Target, a bacterial DUF721 domain-containing protein: MSRKMILKSQQAILKEDICRMLDSFLIGTVAKPPSMSGYNLTTKVEGKTVTLYVRKDLVPMALEMSNRYKSLWKLFQALSKINWELLKLEHE

Starting antibody Fv: VH: QVQLVQSGAEVKKPGASVKVSCKASGYTFTDYSINWVRQAPGQGLEWMGDIFPEDSDTQYDKKFQGRVTMTRDTSISTAYMELSRLRSDDTAVYYCARLELDKKKHFSFDVWGQGTTVTVSS VL: DIQMTQSPSFLSASVGDRVTITCRASQGINDHLAWYQQKPEKAPKRLIYAASKLQSGVPSRFSGSGSGTEFTLTISSLQPEDFATYYCQQGFLGPLTFGQGTKLEIK

Folding the sequences together gives this model.
């Protein structure tokens, strides 16, 4: 058992988790503005703010999908740390 | 059968160093990493670092970086943890533990040493 | 780092009681959770790995369940030898982290 084998095992697990989330995430914030009666998805596309109305029956799923992106981003950060360690081990 | 046996209790003064040994038996020493975990009186478990006996690769928690050194001697299936510049808050029980990786890639500690009490006092 | 929070920190129960201890992870860890029992002045002992897999030699009154962020350890009928401190530990991402412990005391 080596550090490299452990890191590759963790990398494989993270890749599987990431793949499962790719079908069902939304980048942005789902919220109800104080001045409005409904929920919007607010995101950025090429540096510009984009606001999309969220149909009432979709709000629970849209909130879940927005939260899933936050989880997905944590997994990307973890995977990046693993890839950095592997790079160092493979080029000692 | 599988066993980790640690060295005896130590009493040290602040500023000294301590070296704790962990002898493995009943398995192939190079097949598993050895992890060091400490526990201050009345407190929880604190991971310190690990060593892979196969290649001596080590990783230390940031709290101990610069003060801890983990080594091994494969000829006698023994791992070592040395902690330098001791302070009173280093008073704890120090454990070695074997990291198991099951076939579905779950990491946990299946075998623990009996613990080594290190007391740091003036 | 993934933080592990146990509940309750202290639990008082009688022999024969059903006891449940909860562990929560700060992010999803799938089923990568282990449970340990530690008696005073003794090393921890692994009870459960992979959230629900019982370690060989551990009595069947111990069981584990959960996935994602919420996990439970259950003792179906508490025995005198079960009074100890229990720790959960995530085995998903480094560094591997422990819960703060749950001390189980006799009532």

The site comprised the target's N-terminus and a mostly helical surface. The heavy chain met target Met1, Ser2, Arg3, Ile6, Gln10 and Ile13, while the light chain met target Ile13, Leu14, Asp17 and Ala78. Antibody residues are labelled heavy or light, and numbering is sequential along each chain. All structures and binding outcomes were computed rather than measured.

Heavy Phe107 to Arg, in CDR-H3, gave a large predicted gain over the starting design. The phenylalanine had rested against target Ile6 and Gln10, which the arginine only grazed. Heavy Leu101 now reached target Ile6, and heavy Lys105 lost its packing against target Ile13. Since the arginine did little directly, the benefit may have come from removing a ring that suited the loop poorly. This mutant became the current lead.

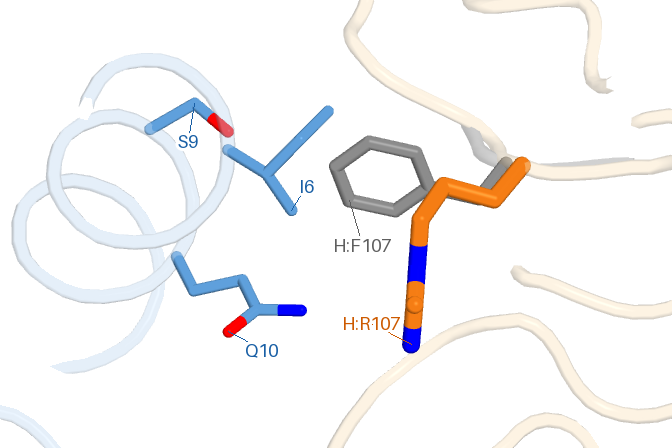
Heavy Phe107 to Arg, with the old side chain in gray, the new one in orange, and target Ile6, Ser9 and Gln10 in blue. Throughout, dashed lines are the polar contacts of just the one model drawn; the description keeps to bonds found in a majority of the models.

With heavy Thr30 to Ile and heavy Leu101 to Lys, computed binding went down sharply. In the current lead, the CDR-H1 threonine brushed target Met1 and the leucine made a hydrophobic contact with target Ile6. The mutant could not be placed reliably on the target, so neither substitution could be singled out. Both were dropped.

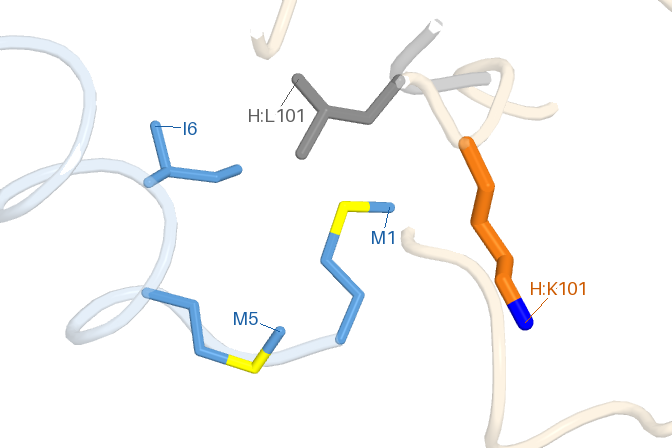
Heavy Leu101 to Lys, with target Met1, Met5 and Ile6.

Heavy Asp57 to Asn, in CDR-H2, left predicted binding essentially unchanged. A salt bridge to target Arg3 became a hydrogen bond, and packing against that arginine persisted. A neutral polar partner apparently sufficed, perhaps because heavy Asp50 still supplied a negative charge. The current lead kept its aspartate.

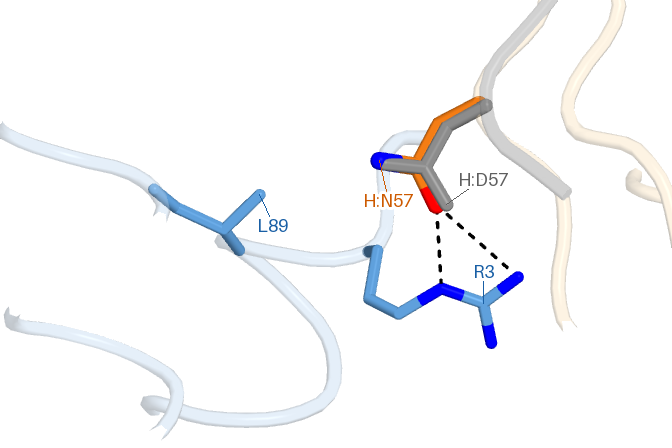
Heavy Asp57 to Asn, with target Arg3 and Leu89.

The mutant combining heavy Asp50 to Tyr with heavy Leu99 to Phe was expected to be a much weaker binder and was set aside. The aspartate had formed a salt bridge with target Arg3, and the leucine had lightly touched target Met1. No dependable bound structure emerged. Loss of the charge pair and crowding by the aromatic rings were both plausible causes.

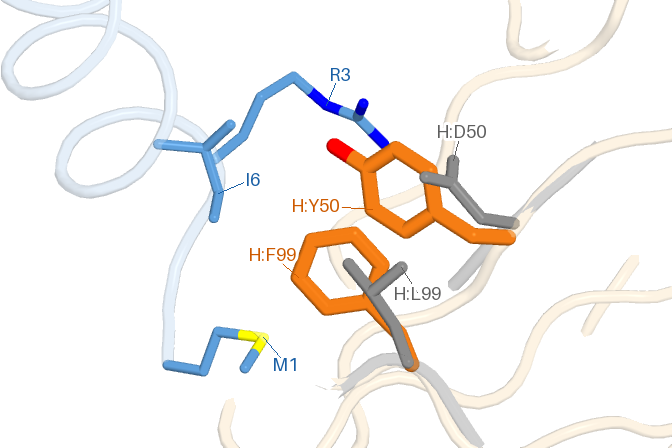
Heavy Asp50 to Tyr and heavy Leu99 to Phe, overlaid on the earlier design's pose, with target Met1, Arg3 and Ile6.

Heavy Ser33 to Phe together with heavy Asp57 to Glu produced a large predicted loss, and neither was kept. The small serine had sat at the edge of target Met1, and the aspartate had paired with target Arg3. The mutant's position on the target was uncertain. Its charge was unchanged, which suggested a problem of fit from the ring, the longer acid or both.

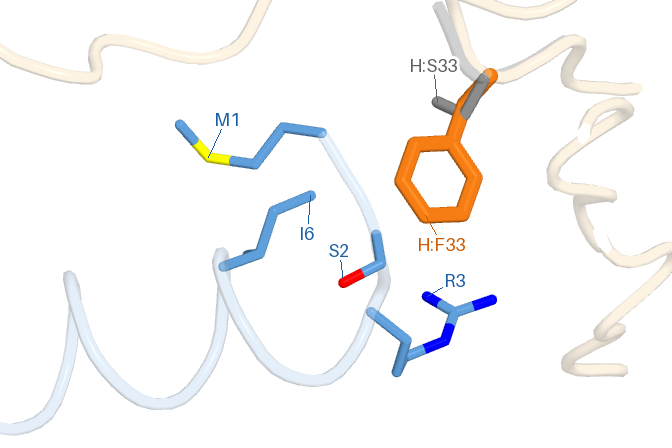
Heavy Ser33 to Phe, with target Met1, Ser2, Arg3 and Ile6.

Heavy Leu101 to Met and heavy Arg107 to Leu raised computed binding. The methionine preserved packing against target Ile6, and the new leucine settled against it more closely than the arginine had. Light Leu93 also gained contact with target Ala78, although heavy Glu54 lost a hydrogen bond to the target Met1 backbone and heavy Asp57 stopped packing against target Arg3. Surrounding the isoleucine with nonpolar side chains probably helped, but the substitutions were not tested separately. Both entered the current lead.

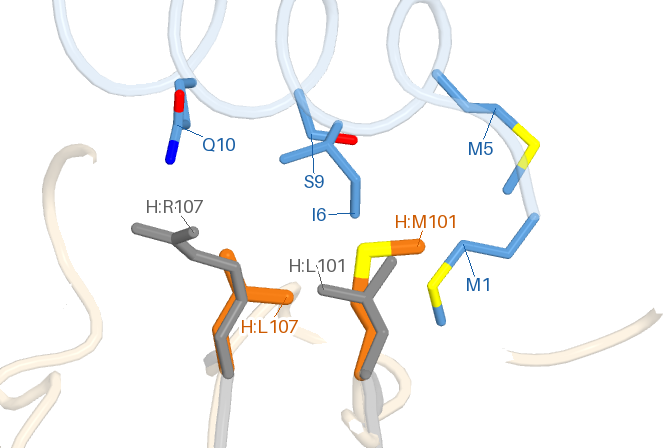
Heavy Leu101 to Met and heavy Arg107 to Leu, with target Met1, Met5, Ile6, Ser9 and Gln10.

Pairing heavy Lys105 to Gly with light Gly94 to Asn brought a predicted gain. The lysine had lain against target Ser9, whereas the glycine replacing it only skimmed target Ser9 and Ile13. In CDR-L3, the asparagine turned a marginal contact with target Gln10 into a hydrogen bond, a natural pairing of amides. Heavy Asp57 regained its packing against target Arg3, and heavy Met101 reached target Met1. The new bond, a more flexible CDR-H3 or both may have been responsible, and this mutant became the current lead.

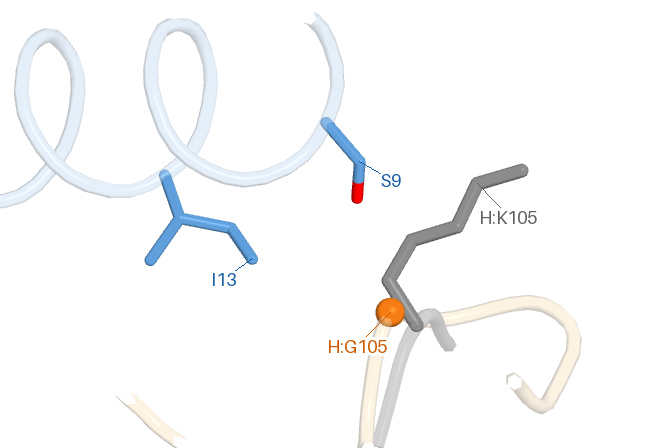
Heavy Lys105 to Gly, with target Ser9 and Ile13.

Heavy Asp31 to Asn with light Phe92 to Tyr made no appreciable difference to computed binding. Heavy position 31 kept its hydrogen bond to target Met1, which ran between backbones and so needed no particular side chain. The tyrosine retained the ring's contacts with target Ile13, Leu14 and Leu75 and added a hydrogen bond to target Asp17. Light His32 gained packing against target Ile13, but heavy Leu107 lost it against target Ile6, possibly offsetting the additions. The current lead stood.

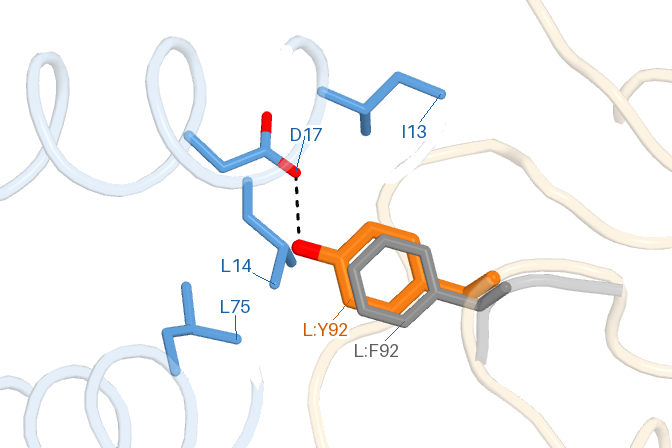
Light Phe92 to Tyr, with target Ile13, Leu14, Asp17 and Leu75.

In CDR-L1, light Asn30 to Arg plus light His32 to Phe was predicted to bind about as well as the current lead and was not adopted. The asparagine's hydrogen bond to target Asp17 gave way to salt bridges with target Glu16 and Asp17 and a hydrogen bond to the target Ile13 backbone. Both new side chains leaned on that isoleucine, which the histidine had scarcely reached. However, the arginine also approached target Arg20, and repulsion may have cancelled the benefit.

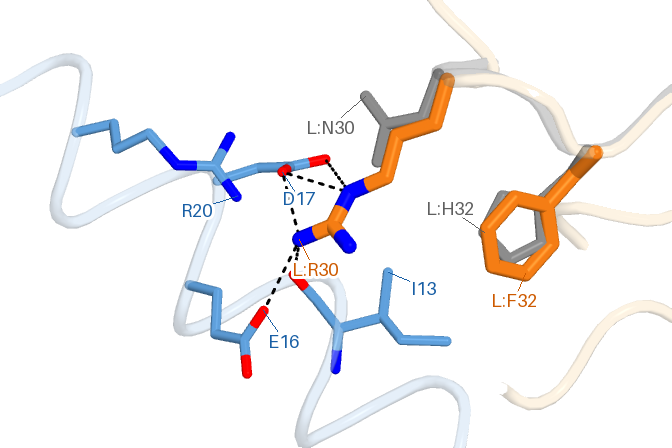
Light Asn30 to Arg and light His32 to Phe, with target Ile13, Glu16, Asp17 and Arg20.

After heavy Leu99 to Met and light Gly91 to Ser, computed binding fell steeply, and the mutant was discarded. The leucine had packed against target Met1, but its replacement made only glancing contact. Light position 91 had no persistent target contact in either form, yet nearby light Leu93 lost target Leu14 and light Asn94 lost its bond to target Gln10. Heavy Met101 shifted from target Met1 to Met5. The serine may have distorted CDR-L3, though its effect could not be separated from that of the heavy substitution.

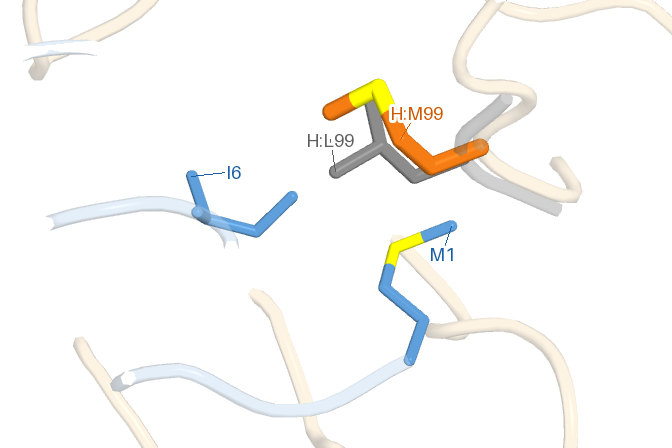
Heavy Leu99 to Met, with target Met1 and Ile6.

Heavy Glu54 to Asp and heavy Met101 to Lys were together roughly neutral in prediction and were not retained. Neither acid engaged the target consistently. The lysine kept the contact with target Ile6, presumably through its hydrocarbon stem, but gave up target Met1, which heavy Tyr32 now met. Lysine was thus tolerated in this background, hinting that the earlier loss with heavy Lys101 depended on heavy Ile30 or on the different neighbouring loop residues.

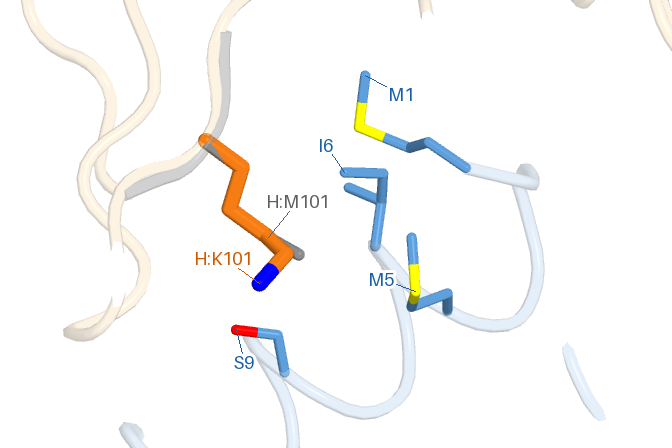
Heavy Met101 to Lys, with target Met1, Met5, Ile6 and Ser9.

Heavy Phe52 to Asp, on its own, was expected to give a weaker binder. The ring had spanned target Met1, Ser2, Arg3 and Ile6, whereas the aspartate lost the isoleucine and hardly reached the others. The salt bridge from heavy Asp50 to target Arg3 also disappeared. A broad nonpolar surface seemed more useful here than another acid near the arginine, and the phenylalanine stayed.

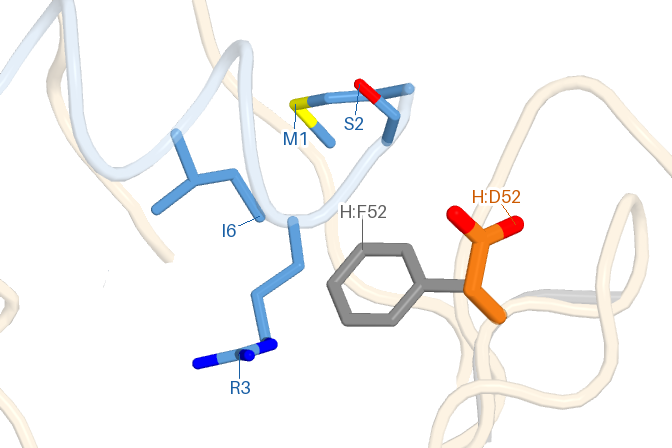
Heavy Phe52 to Asp, with target Met1, Ser2, Arg3 and Ile6.

Combining heavy Phe52 to Gly with heavy Met101 to Ala caused a large predicted loss, leaving the current lead in place. Both original side chains had covered target Met1 and Ile6, and the mutant yielded no trustworthy model of the complex. Trimming them together probably removed too much of this hydrophobic patch.

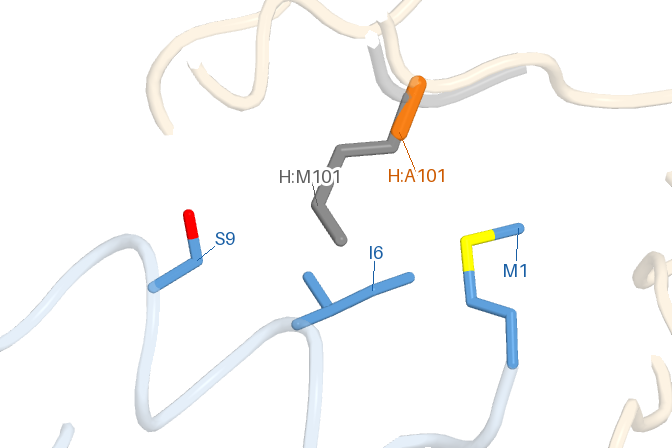
Heavy Met101 to Ala, overlaid on the earlier design's pose, with target Met1, Ile6 and Ser9.

For heavy Phe52 to Trp with light Asn94 to Tyr, computed binding went down. Tryptophan covered the same target residues as phenylalanine, but heavy Asp50 lost its salt bridge to target Arg3. The tyrosine lay against target Gln10 in place of the asparagine's hydrogen bond, while the light Phe92 backbone gained a bond to that glutamine. The larger heavy-chain ring may have disturbed the charge pair, or the missing amide may have mattered. Neither substitution was carried forward.

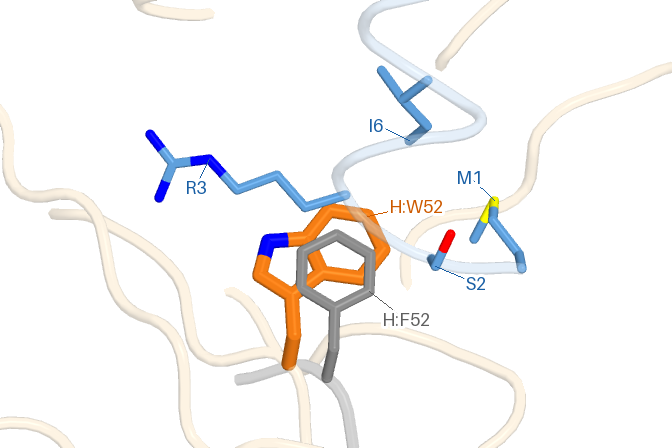
Heavy Phe52 to Trp, with target Met1, Ser2, Arg3 and Ile6.

Heavy Lys104 to Gly with light Asn30 to Arg held predicted binding about level, and the current lead was kept. Heavy position 104 only grazed target Ile13 before and after. The arginine again exchanged a hydrogen bond to target Asp17 for salt bridges with target Glu16 and Asp17, lying against target Ile13 and near target Arg20. Repulsion, or the cost of stripping water from the charges, may have balanced the new attractions.

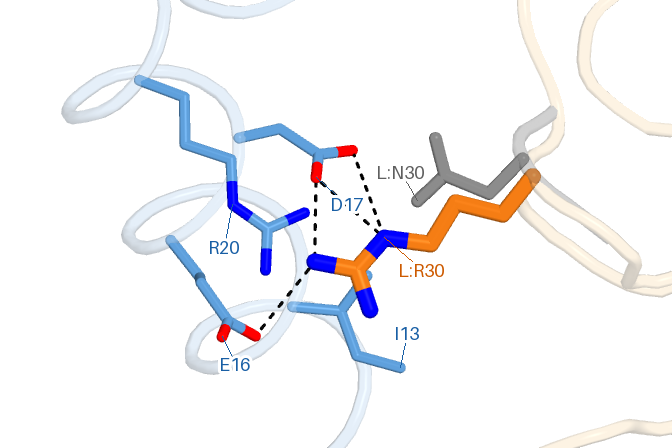
Light Asn30 to Arg, with target Ile13, Glu16, Asp17 and Arg20.

The best design overall carried heavy Leu101 to Met, heavy Lys105 to Gly, heavy Phe107 to Leu and light Gly94 to Asn. It was expected to be a much stronger binder than the starting design, and its interface was modelled with confidence.

Final design: VH: QVQLVQSGAEVKKPGASVKVSCKASGYTFTDYSINWVRQAPGQGLEWMGDIFPEDSDTQYDKKFQGRVTMTRDTSISTAYMELSRLRSDDTAVYYCARLEMDKKGHLSFDVWGQGTTVTVSS VL: DIQMTQSPSFLSASVGDRVTITCRASQGINDHLAWYQQKPEKAPKRLIYAASKLQSGVPSRFSGSGSGTEFTLTISSLQPEDFATYYCQQGFLNPLTFGQGTKLEIK

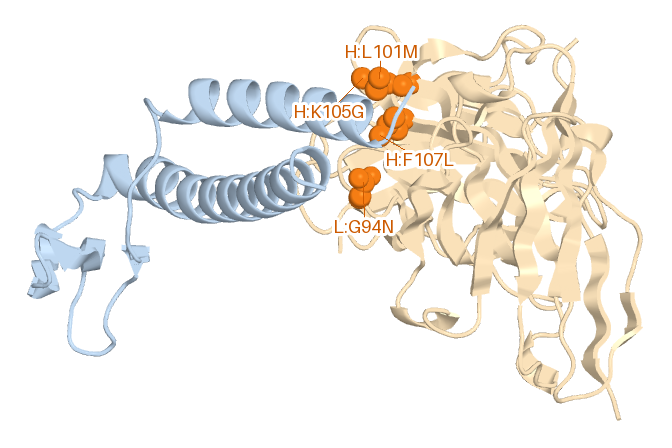
The final complex, with the target in pale blue, the antibody in pale orange and side chains that differ from the start as orange spheres.

The predictions favored a close nonpolar fit around target Met1 and Ile6, provided by phenylalanine at heavy 52 and non-aromatic side chains such as heavy Leu99, Met101 and Leu107. Target Arg3 was best served by heavy Asp50, alongside heavy Gln59 and either aspartate or asparagine at heavy 57, while the heavy 31 backbone bonded to target Met1. On the light chain, the favored arrangement placed an aromatic ring at 92 and leucine at 93 over target Ile13, Leu14, Leu75 and Ala78. Light Asn94 and Asn30 supplied hydrogen bonds to target Gln10 and Asp17, respectively, and extra polar contacts around target Asp17 offered no net predicted gain.

The predictions argued against phenylalanine at heavy 107 and aspartate at heavy 52. With less certainty, because the substitutions came in pairs, they also disfavored glycine or tryptophan at heavy 52, aromatic rings at heavy 33, 50 and 99 or light 94, isoleucine at heavy 30, alanine at heavy 101, and replacement of heavy Leu99 or light Gly91.